# Designing a minibinder against uracil phosphoribosyltransferase

The target is uracil phosphoribosyltransferase from Verrucomicrobiota.

Target sequence: MIPVNKASAANNVHLHEHSLVAAKMSVLRDKTTGTAQFRGALELIAILLLTEASKDWPTLASEIETPLAPMRGAILMRPVVFVPILRAGLGLLEGMLRVVPEAEVGHIGLYRDEVTLRPVNYYCRLPAGLAQSHVVLLDPMLATGRSATEAATLLKAQGATSIQFICVVACEIGIEQLRSVHPDIPIYAAAIDPELNEFGYIVPGLGDAGDRYFGTL

Starting binder: RRRRRRDDDDDDADDDAERFAKLRMLDPALKELEKLFERKRKGDDDNEEEKERLDPLIDELLDELFGRRR

Modelled complex:
């Protein structure tokens, strides 16, 4: 695999280049990885991606006391809302809730119509107060970009003003699609792969993330 | 963090098995809801009773799996 590194902070696309990310990506990509190991690796890579996406989240001072001394600690200034795109986005959620257990969770269900190829919203549950929150939209794959684009539009319609998108594998077509409609949304990825195949799957990719997570191959 | 009595404790394994069982229930429910929406868009609208059953199940499973703790 040859990574396509056209991502940059100036383009609002953030490729997380890190040895641990590369190692976890190999586990996710390997076709012999079983379902339990796949779920574990996805949980861990979600944590790694979240640390990059959250690095500039503002904090407030918090007075704390260690067993030895008082000191000035920190708390997050804004609430966090994770919004997985069902079903595959659930695979990223577990690890992120370990890092931010107080976060609220929304869910957006979208599927691709086989004839029109457009996303269809079949399920949507969102918490109140999106305007005051860091909203983190989750999908392991940014392939055509249509589902992420539609989900972001739904979130903005519900008042979200700060949206970040986190995926595991993206391709340029999906990145361009999302950026063309929502240039304000930063995209965080563990890998950028060069192409979509004729069926809309990222290649080399990692297969169907939902099927691998749920064990429905 | 738990105490050392964990040596004879299967709580983590039971929790993992329970979560996987709920995930196995969630996936077909989501797929069935997708199918109902596809039939509804084709003009078949007699599926509303099935949707009324699926929505609360999906809501409950998602809350149990990923709902706010504590």
């Amino acid at each position: 695999m040859i990574p396509v590194n056209k991502a940059s902070a100036a383009n609002n696309v953030h490729l997380h280049e890190h040895s641990l990310v590369a190692a976890k990506m190999s586990v996710l990509r390997d076709k012999t990885t079983g379902t339990a190991q796949f779920r574990g690796a996805l949980e861990l890579i979600a944590i790694l991606l979240l640390t990059e996406a959250s690095k500039d989240w503002p904090t407030l001072a918090s007075e704390i006391e260690t067993p030895l001394a008082p000191m000035r600690g920190a708390i997050l200034m804004r609430p966090v809302v994770f919004v997985p795109i069902l079903r595959a986005g659930l695979g990223l959620l577990e690890g992120m809730l370990r890092v931010v257990p107080e976060a609220e969770v929304g869910h957006i269900g979208l599927y691709r119509d086989e004839v029109t190829l457009r996303p269809v919203n079949y399920y949507c549950r969102l918490p109140a107060g999106l305007a005051q929150s860091h909203v983190v939209l989750l999908d392991p794959m940014l392939a055509t970009g249509r589902s992420a684009t539609e989900a972001a539009t739904l979130l903005k319609a519900q008042g979200a003003t700060s949206i970040q998108f986190i995926c595991v594998v993206a391709c340029e077509i999906g990145i361009e699609q999302l950026r063309s409609v929502h240039p304000d949304i930063p995209i965080y990825a563990a890998a950028i792969d060069p192409e979509l195949n004729e069926f809309g799957y990222i290649v080399p990719g990692l297969g169907d993330a939902g099927d691998r997570y749920f064990g429905t191959l | 963090r738990r105490r050392r009595r964990r040596d004879d404790d299967d709580d983590d394994a039971d929790d993992d098995a329970e979560r996987f069982a709920k995930l196995r229930m969630l996936d077909p429910a989501l797929k069935e809801l997708e199918k109902l929406f596809e039939r509804k868009r084709k003009g078949d609208d007699d599926n509303e009773e099935e949707k009324e059953r699926l929505d609360p199940l999906i809501d409950e499973l998602l809350d149990e799996l990923f709902g706010r703790r504590r």

All structures and outcomes below are model predictions, untested by experiment.

## Helix 2 and its surroundings

With F66W, predicted binding goes down. In the starting design, Phe66 of the binder's second helix rests against the target's Leu90, Leu93 and Leu97. The tryptophan variant cannot be placed reliably, perhaps because the larger ring does not fit this hydrophobic patch.

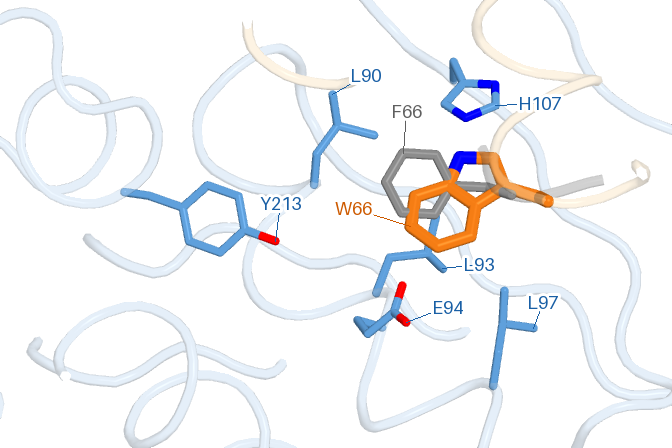
F66W near target Leu90, Leu93 and Leu97, with the old side chain gray, the new one orange and target residues blue. Only one of the repeated predictions is pictured each time, with dashes for its possible hydrogen bonds; the discussion ignores those that don't recur across predictions.

Following L26S + E34T + D59W, predicted affinity decreases sharply from that of the best design so far. The binder's Leu26 originally grazes target Leu90, its Glu34 lies against target Tyr111 and Tyr122, and its Asp59 pairs with target Arg125. No dependable complex emerges, and the three effects cannot be separated.

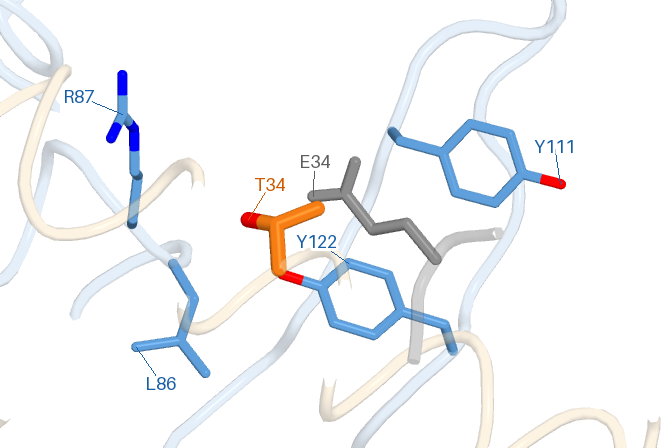
E34T, overlaid on the earlier design's pose, near target Tyr111 and Tyr122.

F66G gives a worse binder in the model. Glycine keeps only a faint contact with target Leu97. Together with the tryptophan result, this suggests that the patch needs filling by a side chain of the right size.

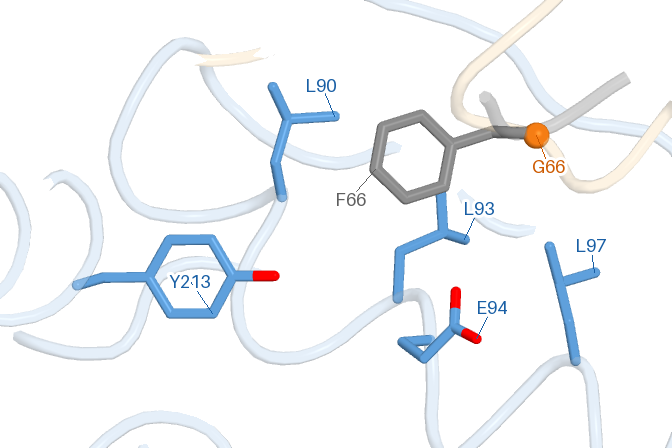
F66G near target Leu90, Leu93 and Leu97.

For D55Q, the computed result is tighter binding. The binder's Asp55, in helix 2, gives up a salt bridge to target Arg125, and the glutamine settles against target Tyr123. Arg125 now lies against binder Asp59 and gains a salt bridge to binder Asp63, which plausibly outweighs a lost hydrogen bond between binder Glu34 and target Tyr122. D55Q is carried forward.

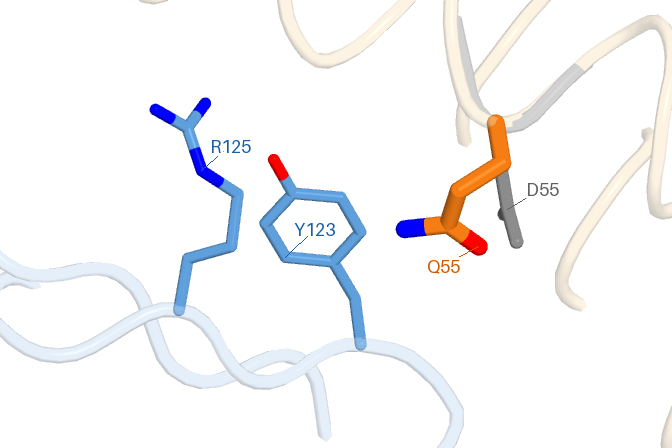
D55Q with target Tyr123 and Arg125.

## Contacts along both helices

The L33A + E34R + E38R variant shows a large predicted loss relative to the best design so far. These three helix 1 positions originally cover the target's Tyr111, Tyr122 and Tyr123, and the variant's placement is uncertain. Shrinking the leucine and reversing two charges may disturb the fit against these rings.

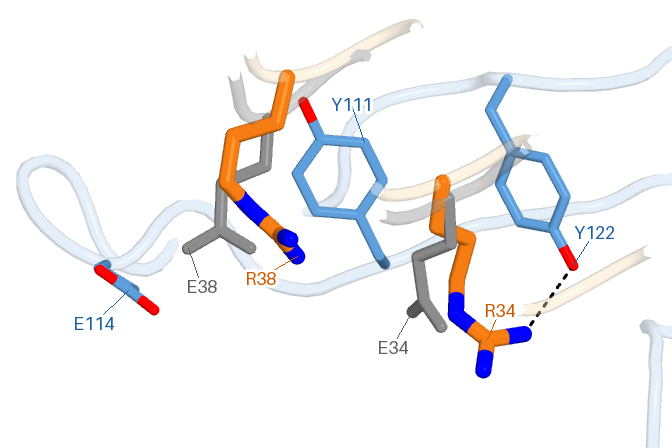
E34R and E38R near target Tyr111, Glu114 and Tyr122.

F20M + R24L + F37L looks like a large step backward in the prediction. It removes two binder rings, Phe20 against target Arg39 and Phe37 against target Tyr122, along with an arginine that skims target Phe214. With no trustworthy pose, the cause remains open.

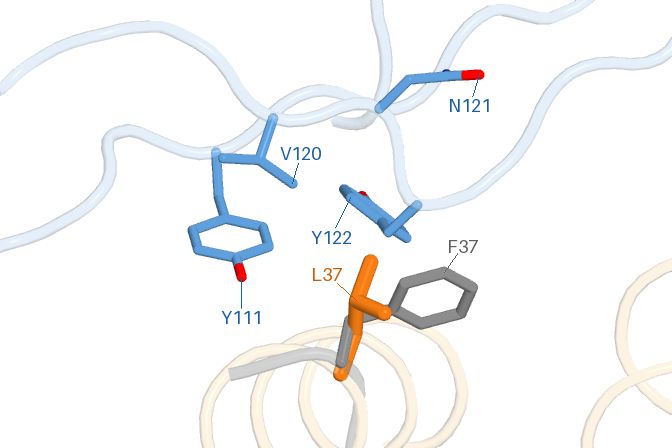
F37L near target Tyr111, Val120 and Tyr122.

With D59G + F66M + R70I, predicted binding falls steeply. Binder Gly59 loses the aspartate's hydrogen bond to target Tyr123 and salt bridge to target Arg125. Binder Met66 keeps target Leu93 but trades Leu90 for Val105, while position 70 loses a marginal contact. Two new hydrogen bonds to target Tyr122 apparently cannot compensate.

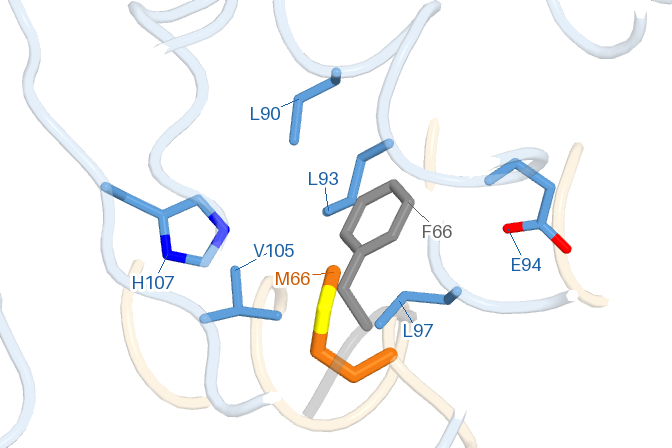
F66M near target Leu90, Leu93 and Val105.

Modelled affinity after R19H + L62Y + D63Q decreases greatly. The binder's Arg19 and Asp63 originally form salt bridges to the target's Glu94 and Arg125, and its Leu62 nestles among target Leu86, Leu90, His107 and Tyr123. The model finds no convincing arrangement. Lost charge pairs and crowding by tyrosine are both possible causes.

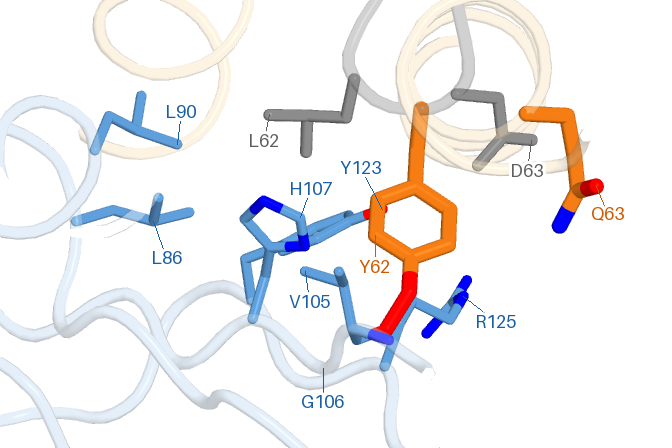
L62Y and D63Q near target Leu86, Leu90, His107, Tyr123 and Arg125.

R19N + L23I + F66I makes a worse binder, as predicted by the model. Binder Asn19 only brushes target Glu94, while binder Ile23 retains the leucine's contacts with target Tyr213 and Phe214. Binder Ile66 meets target Val105 instead of Leu90 and Leu93. The missing salt bridge and the uncovered leucines are the likeliest costs.

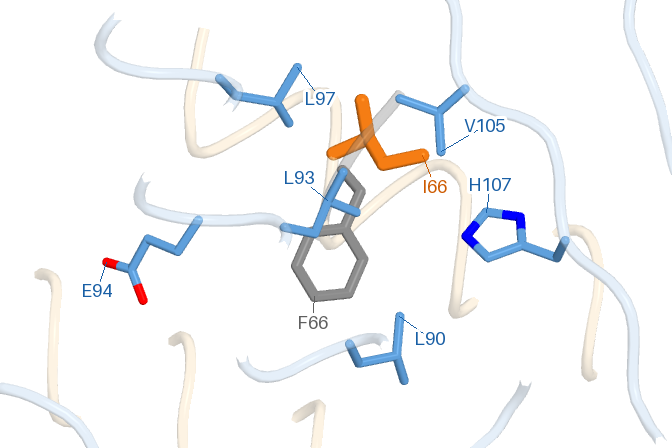
F66I near target Leu90, Leu93 and Val105.

## Helix 1 and the target's aromatic and charged residues

For F37R + D44E + N47V, the calculation gives tighter binding. Where binder Phe37 meets only target Tyr122, arginine also reaches Tyr111 and Val120 and hydrogen-bonds to the backbone of Asn121. Its long chain can lie along rings while its tip donates hydrogen bonds. Binder Glu38 also gains a hydrogen bond to target Tyr111 and no longer sits close to the like-charged target Glu114. Positions 44 and 47 make no lasting target contact, so F37R is the likely contributor, though it is not tested alone. All three mutations are kept.

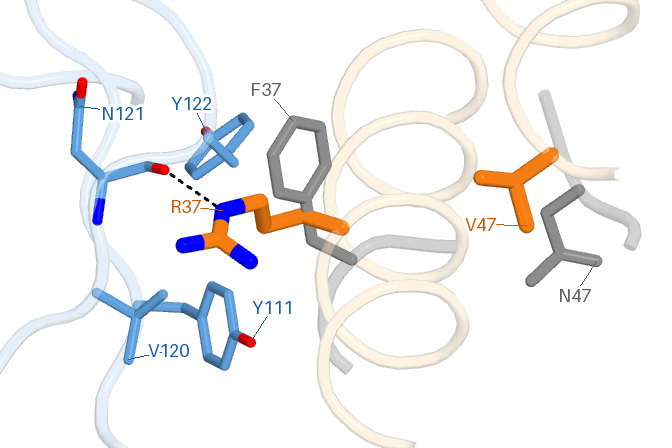
F37R and N47V, shown with target Tyr111, Val120, Asn121 and Tyr122.

The L23K variant shows a predicted loss against the best design so far. The binder's leucine lies against the target's Tyr213 and Phe214. Lysine instead hydrogen-bonds to Tyr213 and pairs with target Glu94, but brings a positive charge near target Arg39. The new polar bonds seem not to repay the repulsion and the lost hydrophobic contact.

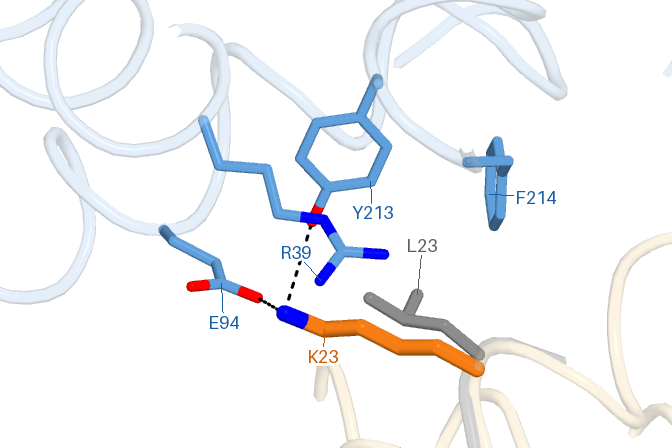
L23K with target Arg39, Glu94, Tyr213 and Phe214.

L30Q + E38P + D59I looks like a major setback in the model. Binder Leu30 originally sits lightly against target Leu86, Arg87 and Tyr122, and the two acids hydrogen-bond to target Tyr111 and Tyr123. The variant has no well-defined pose. Proline may distort helix 1, and isoleucine cannot pair with target Arg125.

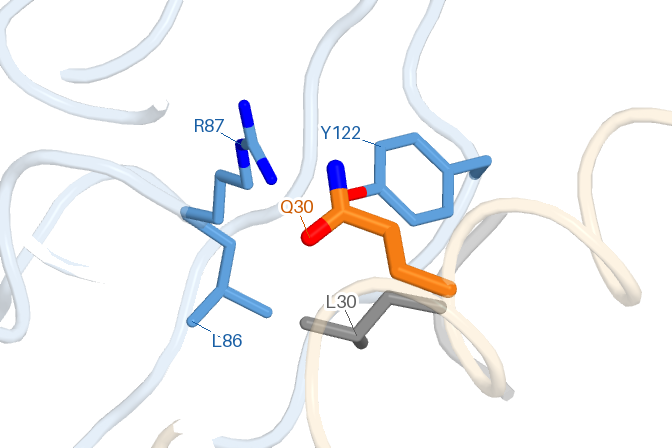
L30Q, overlaid on the earlier design's pose, near target Leu86, Arg87 and Tyr122.

With E38R alone, predicted binding stays about the same. The binder's arginine remains against target Tyr111 and exchanges a hydrogen bond to that residue for a salt bridge to target Glu114, apparently an even trade. The mutation is not adopted here, but it seems unlikely to explain the earlier loss with L33A + E34R + E38R by itself.

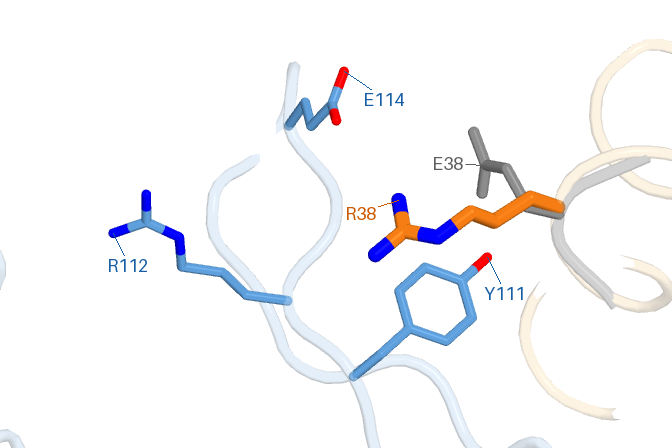
E38R with target Tyr111, Arg112 and Glu114.

Following F20E + E38R, predicted affinity increases over the best design so far. Binder Glu20 forms a salt bridge to target Arg39, which the phenylalanine merely leans against. Binder Arg38 contacts target Tyr111, this time without the Glu114 bridge. The binder's Leu26 and Phe66 also gain contacts with the target's Phe214 and Tyr213, respectively. Since E38R alone makes little difference, the comparison points to F20E, probably through its complementary charge. Both mutations are carried forward.

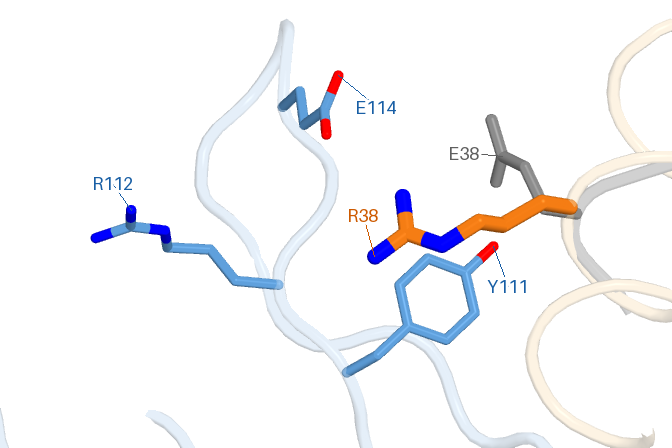
E38R in the double mutant, with target Tyr111, Arg112 and Glu114.

L30I + R39Q yields a worse binder in the prediction. Binder Ile30 sits more firmly against target Leu86 and Tyr122, and binder position 39 stays off the interface. Two backbone hydrogen bonds appear elsewhere, but binder Leu26 loses target Phe214, and binder Arg37 and Arg41 lose target Val120. A closer local fit may come at the expense of the rest of the helix.

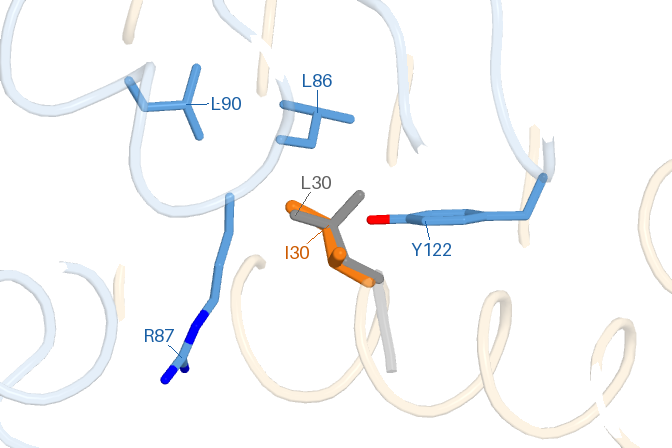
L30I near target Leu86, Arg87, Leu90 and Tyr122.

For D27E + K31G + R41I, computed binding is essentially unaltered. Binder Glu27 preserves the salt bridge to target Arg87 and also reaches target Thr216, while binder Gly31 removes a positive charge near Arg87. However, binder Ile41 forfeits a salt bridge to target Asp113, and binder Leu26 leaves target Phe214. Gains and losses may cancel, and these mutations are not kept.

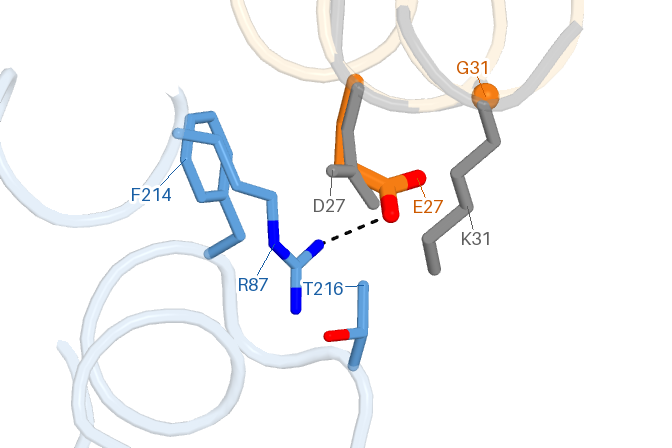
D27E and K31G near target Arg87, Phe214 and Thr216.

## The whole interface

The best design overall carries F20E + F37R + E38R + D44E + N47V + D55Q. It is predicted to bind far better than the starting design, with a confidently modelled interface.

Final binder: RRRRRRDDDDDDADDDAEREAKLRMLDPALKELEKLRRRKRKGEDDVEEEKERLQPLIDELLDELFGRRR

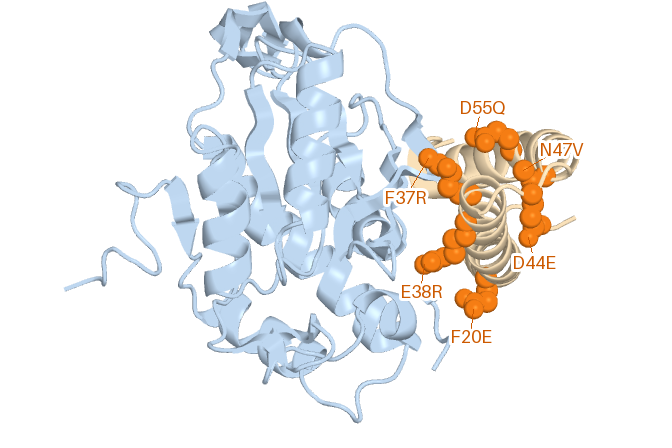
The final complex, with the target pale blue, the binder pale orange and side chains that differ from the start as orange spheres.

The predictions favor a binder that covers the target's hydrophobic and aromatic surfaces and matches the charges around them. In helix 2, that means phenylalanine at position 66 against the target's Leu90 and Leu93, and glutamine at 55 against its Tyr123. The best design also keeps Leu62 between these sites, with Asp59 and Asp63 pairing with target Arg125.

In helix 1, the predictions favor an acid at position 20 facing target Arg39, leucine over lysine at 23, and arginine at 37 spanning target Tyr111, Val120 and Tyr122. Binder Leu33 and Glu34 cover the target's tyrosines, while binder Arg19 and Asp27 pair with target Glu94 and Arg87. Position 38 accepts either glutamate or arginine.

The clearest changes to avoid are tryptophan or glycine at binder position 66 and lysine at 23. Every variant that replaces binder Arg19, Glu34 or Asp59 is also predicted to bind less well, although each carries other mutations, so the evidence for those positions is less direct.